Target, a DUF2750 domain-containing protein from Bacillales: MSQASAQYHAFIQGIVVHKKVWTLKDDGGFPTSTNLNGETVLPFWSLESKVVKIIKKVHAYRDFQPYEIKLEDFINKWITGLEEDGLYVGVNWSGKKATGYDVKPNELLEHITYELEKY

Starting minibinder, 91 residues: RLEEALRFIRRALAAVVAGEPGYSLSVRLIPSRAGDRVSIRERRPPGPDEDEESPVRHKIFQVWLSDLSPAEQRELLDLVAEAQAALAAAA

Co-folded model of the target and the binder:
Amino acid sequence: MSQASAQYHAFIQGIVVHKKVWTLKDDGGFPTSTNLNGETVLPFWSLESKVVKIIKKVHAYRDFQPYEIKLEDFINKWITGLEEDGLYVGVNWSGKKATGYDVKPNELLEHITYELEKY
Amino acid sequence: RLEEALRFIRRALAAVVAGEPGYSLSVRLIPSRAGDRVSIRERRPPGPDEDEESPVRHKIFQVWLSDLSPAEQRELLDLVAEAQAALAAAA
């Protein structure tokens, strides 16, 4: 299993178990970046500690703070808004280059919904 | 939450109106399945300490009107209309 695939599965399981999703922001909002496919991506993490690591490792994020989102709000508002705005979700990006899977919001929602149905 | 959106809009709008190169702002009121929302997207140029490959160039903010009181909705929508008019005049 690749690092990106392992991080993706960890994200799905983690947010369902903990009922929260993490991103980062500063006083000017939530940061997006453009990946190699030209997609505009907003990153999210399953754990606060993963966000803290990115802030420490990636210079561009050093002045941002972790931001908690309830899973219910992520599903009902964030996913919908990101899809409507044509944005992608970066999933548990890791390392100094902040790499990982970038997925369409509705594809991510399908996987979250499937995981939730196991309960 | 409203105050953060208002500050974001005002700050980004001032930069665009001042003609800062590489700066742009989009403020939209969008019908949505989750209720109406205001979507704000800002592009900024790199800072002096950032290279062109820095991942942070765009900021977003969004507010669902269902999260606001009627008075707060009016305040936000008034600023949105003001911002849209100012952006059109600056174009």

The site comprised a target segment running from K25 to T34, a neighbouring patch containing A60, Y61 and F64, and a helix bearing K77, W78, G81, E84 and D85. The binder's third strand paired with the backbone of target F30 and T32, while arginines on its first two strands faced the acidic end of that helix. All structures and outcomes described here were computed, and none was measured in an experiment. Each variant was built on, and compared with, the best design so far, termed the reference.

Variant 1 combined R57Y, in a binder loop, with Q62P, in the third strand. R57 had only grazed target T32, as Q62 had target W78, G81 and D85. The pair came out ahead in the prediction and became the reference. Y57 remained peripheral, whereas P62 rested against target F30 and W78. Proline's nonpolar ring plausibly suited these aromatics, although neither substitution was tested alone.

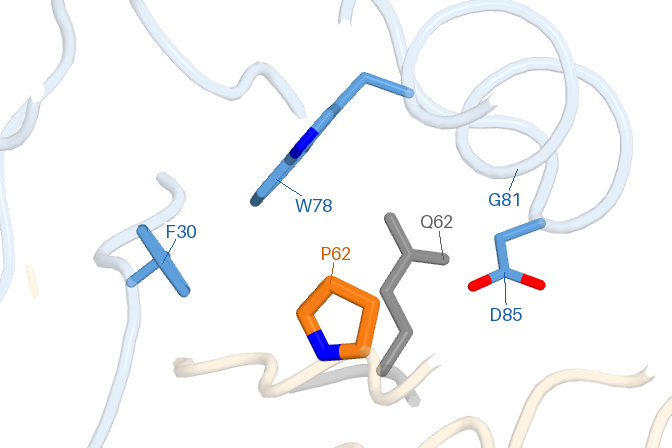
Q62P beside target F30, W78, G81 and D85, with the old side chain gray, the new one orange and target residues blue. Throughout, dashed lines are the polar contacts of just the one model drawn; only those that persist from model to model count as bonds in the text.

In variant 2, K59G removed a third-strand side chain that formed a salt bridge with target D26 and lay against G28 and F64. This was predicted to be harmful. Glycine kept only faint contact with target G28 and F30, suggesting that lysine's charge, its long hydrocarbon stem or its better strand propensity mattered.

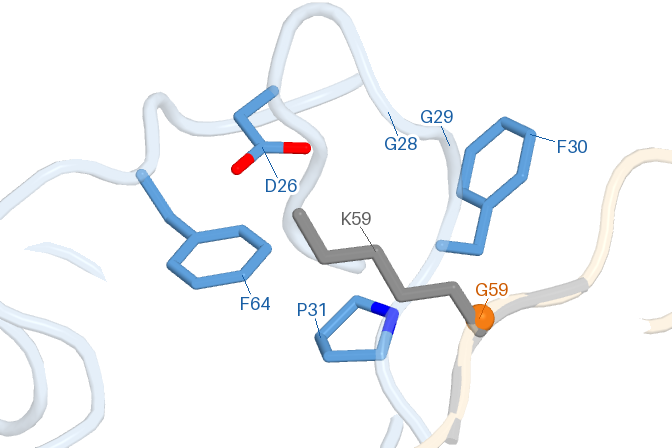
K59G with target D26, G28, F30 and F64.

Variant 3 carried F61W, enlarging a third-strand ring that contacted target K25 and G29. The prediction was essentially unchanged, and F61 stayed. Tryptophan additionally reached target D27 and G28, but covering more of this polar, glycine-rich loop apparently offered little.

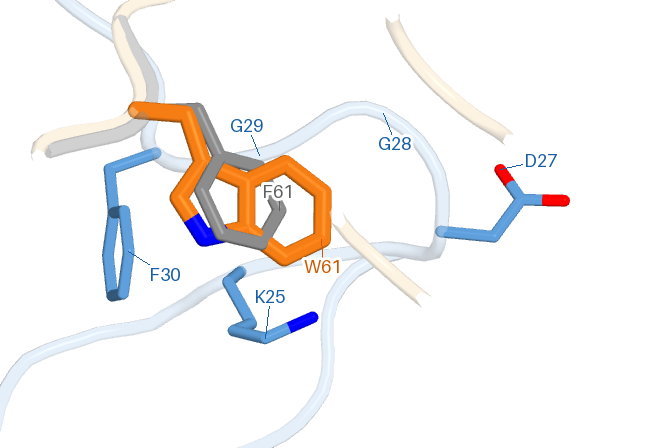
F61W with target K25, D27, G28 and G29.

Variant 4 placed E53W at a binder loop position without a steady target contact. It was predicted to be harmless but brought no gain, and was not retained. W53 merely brushed target S33, while binder V56 lost contact with target A60 and Y61. The large ring probably remained mostly exposed.

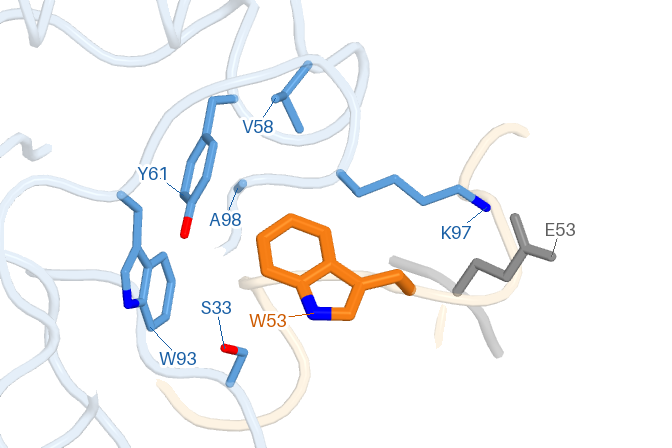
E53W with target S33, Y61 and W93.

Variant 5 introduced F8L in the binder's first helix, where phenylalanine lay against target G28. The substitution was predicted to be helpful and was carried forward. Leucine kept that contact, though binder A34 and V56 lost some packing. A smaller side chain may have fitted better, but the contacts did not explain the gain.

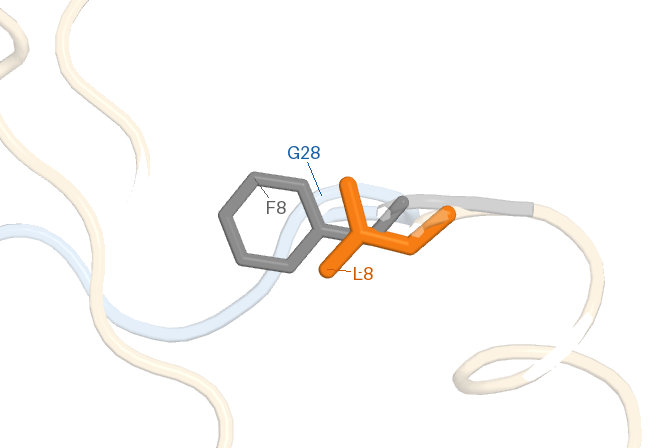
F8L with target G28.

Variant 6 paired L8P, at the same contact with target G28, and R33Y, at a loop position that skimmed target E84. It came out behind in the prediction. P8 still met G28 and Y33 found no stable partner, while binder E4 and F61 both lost contact with target K25. Proline may have distorted the helix, though its effect was not isolated.

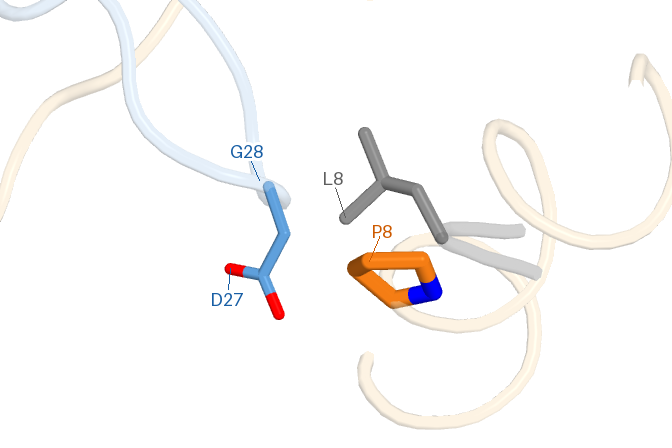
L8P with target D27 and G28.

In variant 7, R37P replaced a second-strand arginine that lay against target G81, hydrogen-bonded to its backbone and formed salt bridges with E84 and D85. The variant fell far behind in the prediction. No reliable binding arrangement emerged, so new contacts could not be assigned. Proline lacks a backbone amide hydrogen and may have disrupted the strand itself.

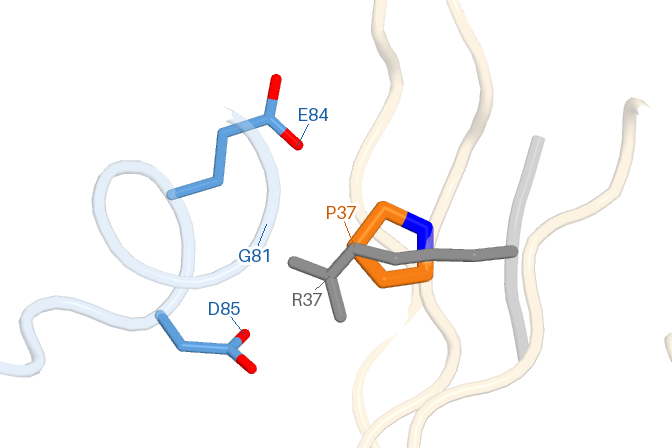
R37P with target G81, E84 and D85.

Variant 8 combined the binder loop substitutions P31F and P55W with K59Q. P31 had grazed target E84, P55 had contacted target A60 and Y61, and K59 had bridged to target D26 while lying along G28, F30 and F64. Together they were predicted to be very harmful. F31 had no steady partner, W55 met target S33 and A60, and Q59 kept its packing but traded the salt bridge for hydrogen bonds to target D26 and G29. Binder R1, V56 and I60 also lost contacts. Lost charge and added loop bulk could both have contributed.

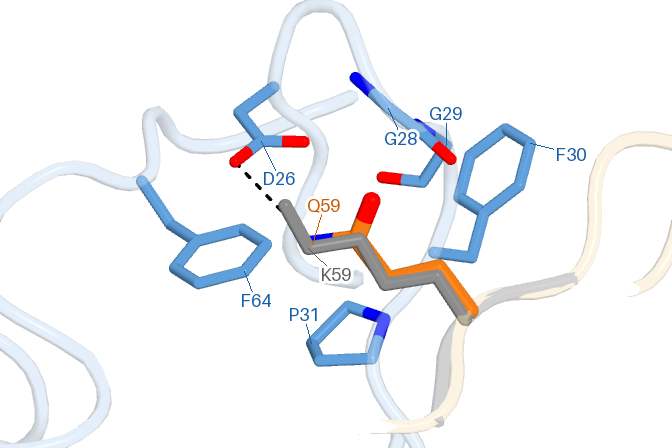
K59Q with target D26, G29, F30 and F64.

Variant 9 made the conservative third-strand substitution I60L. Isoleucine had paired with the backbone of target F30 and touched T32 and L87. The variant drew level in the prediction, leaving I60 in place. Leucine preserved the backbone bond without that packing, suggesting that exact side-chain shape was secondary here.

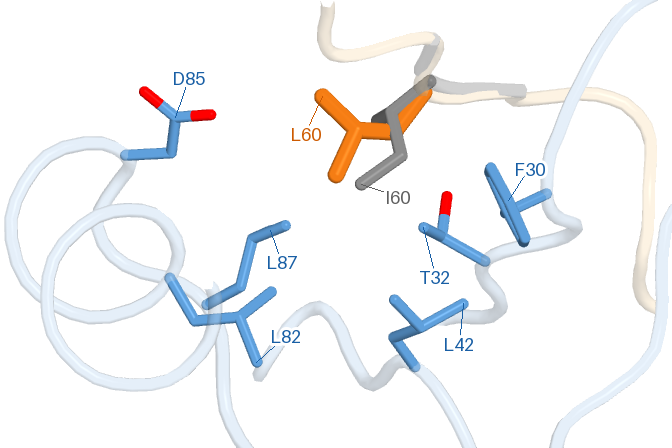
I60L with target F30, T32 and L87.

In variant 10, E42N altered a second-strand residue with no lasting target contact. It came out ahead in the prediction and entered the reference. Asparagine hydrogen-bonded to the backbone of target G28, and binder R11 to that of target D27. Binder V56 also took over from P55 against target A60 and Y61. A neutral amide, able to donate a hydrogen bond, probably suited this acidic loop better than a carboxylate.

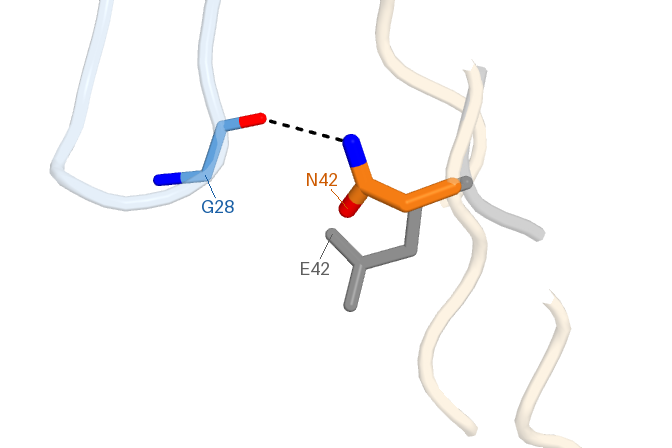
E42N with target G28.

Variant 11 joined P55L to K59R. In the reference, P55 touched target S33, while K59 bridged to target D26 and lay along G28 to F30 and F64. The pair was predicted to be neutral and was not adopted. L55 contacted target S33 and T34, and R59 kept the salt bridge, although binder H58 lost one hydrogen bond to target T32. Arginine appeared to fill lysine's role.

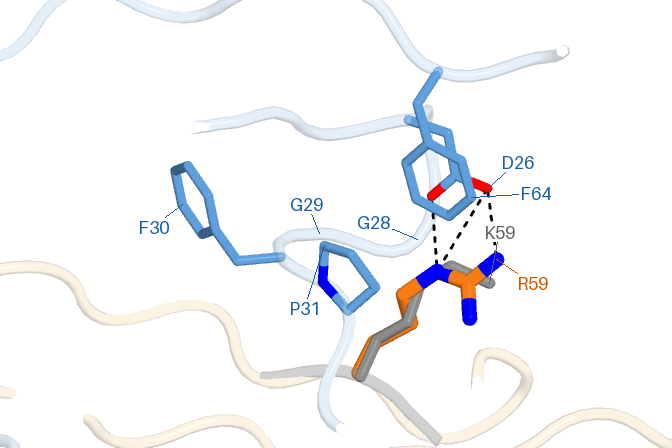
K59R with target D26, G28, P31 and F64.

Variant 12 tested H58R in the third strand, where histidine made backbone hydrogen bonds to target T32. The prediction hardly moved, and the reference stood. Arginine preserved those bonds and added one to target T34. Competition from water may have limited the value of this addition.

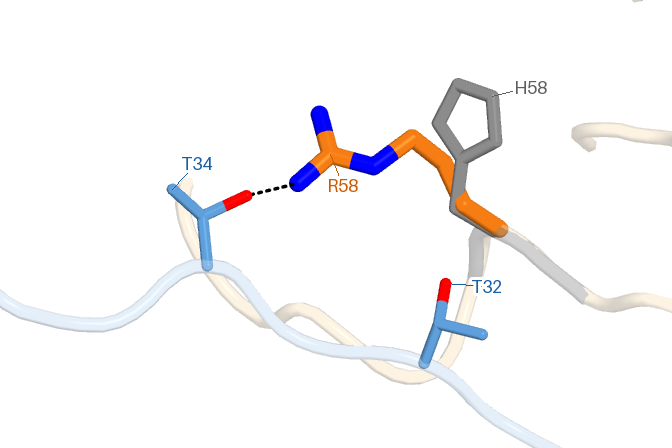
H58R with target T32 and T34.

Variant 13 carried E4N, R37H and E50Q. E4, in the first helix, had formed a salt bridge with target K25; R37 had engaged target G81, E84 and D85; and loop residue E50 had sat near the like-charged target D63. The combination was predicted to be harmless, without earning adoption. N4 and Q50 had no steady contacts, and H37 kept only its packing against G81. Binder R11 and S32 lost hydrogen bonds, but binder R28 bridged to target D85 and binder I30 met target E84. These gains, or reduced repulsion, may have offset the losses. The contrast with R37P pointed to backbone disruption in that earlier variant.

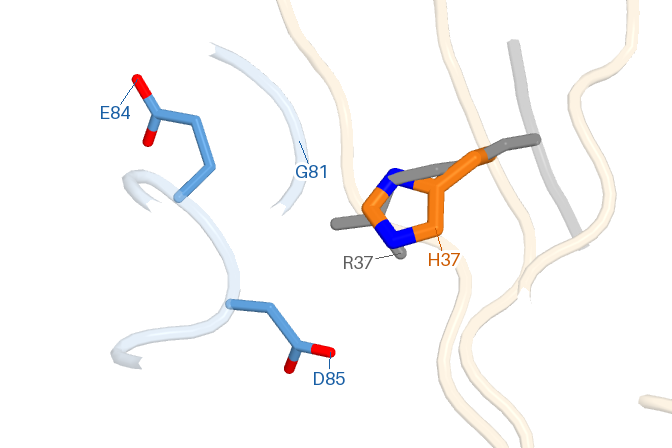
R37H with target G81, E84 and D85.

Variant 14 combined V56A with K59R. The loop valine had contacted target P31, A60, Y61 and F64, and the lysine had bridged to target D26. The pair came out neither ahead nor behind in the prediction and was set aside. A56 touched only F64, R59 preserved the salt bridge, and binder H58 again lost a bond to target T32. Valine's broader packing seemed dispensable in this setting.

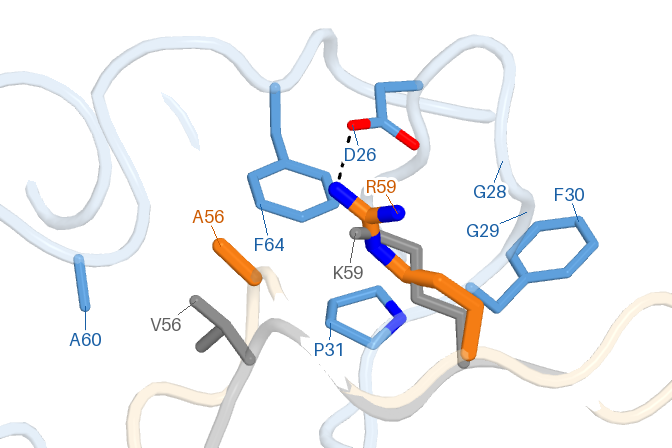
K59R and V56A with target D26, P31, A60 and F64.

Variant 15 changed three consecutive residues through V56A, Y57R and H58R. V56 had contacted the patch around target Y61, Y57 had no steady partner, and H58 had bonded to target T32. The set was predicted to be helpful and became the reference. A56 made a new backbone-to-backbone hydrogen bond with T32 and touched target Y61 and F64. R57 remained free, R58 added a bond to target T34, and binder P55 regained target A60. Since neither V56A nor H58R had brought a gain in earlier variants, the substitutions may have acted together to extend the strand pairing.

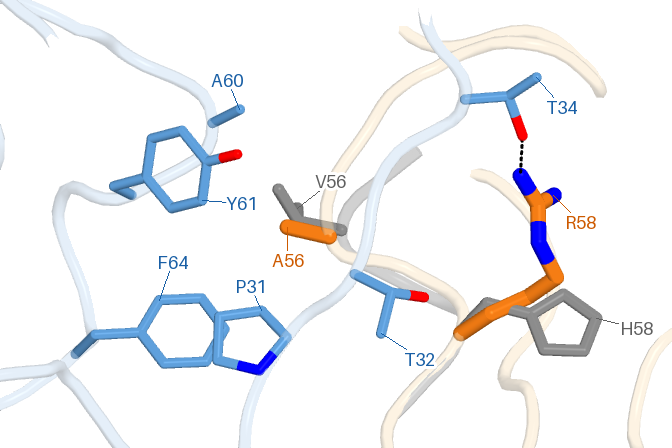
V56A and H58R with target T32, T34, Y61 and F64.

In variant 16, P55Y replaced the loop proline resting on target A60. It came out behind in the prediction. Tyrosine reached target S33 and Y61, but binder A56 lost its backbone bond to target T32. An aromatic side chain may have displaced the loop, consistent with the earlier combinations containing tryptophan, which fell behind, and the smaller leucine, which did not.

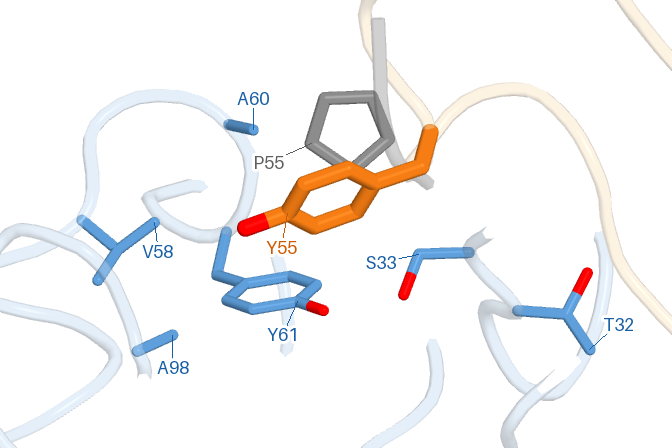
P55Y with target T32, S33, A60 and Y61.

The best design overall was variant 15, which came out far ahead of the start in the prediction and had a confidently modelled interface. It carried F8L, E42N, V56A, H58R and Q62P, with position 57 restored to arginine.

Final sequence: RLEEALRLIRRALAAVVAGEPGYSLSVRLIPSRAGDRVSIRNRRPPGPDEDEESPARRKIFPVWLSDLSPAEQRELLDLVAEAQAALAAAA

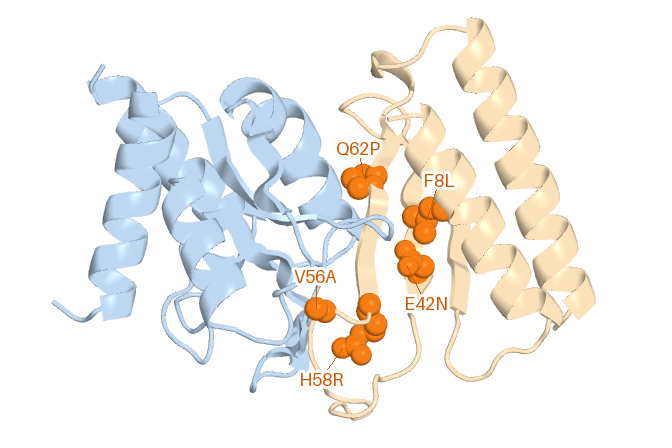
The final complex, with the target pale blue, the binder pale orange and side chains differing from the start as orange spheres.

For this target, the predictions favored a binder whose positions 56, 58 and 60 paired with the backbone of target F30 and T32, with a long, positively charged residue at 59 spanning target F64 and D26. Around this core they preferred leucine at binder position 8 and a neutral amide at 42, both facing target G28. Alanine at 56 and proline at 62, the latter against target F30 and W78, were supported only in combinations. Binder R37 complemented target E84 and D85, although histidine was tolerated in a variant where another arginine reached D85. The predictions disfavored glycine at binder position 59, proline at 37 and probably at 8, and aromatic bulk at 55, while tryptophan at 53 or 61 offered no advantage.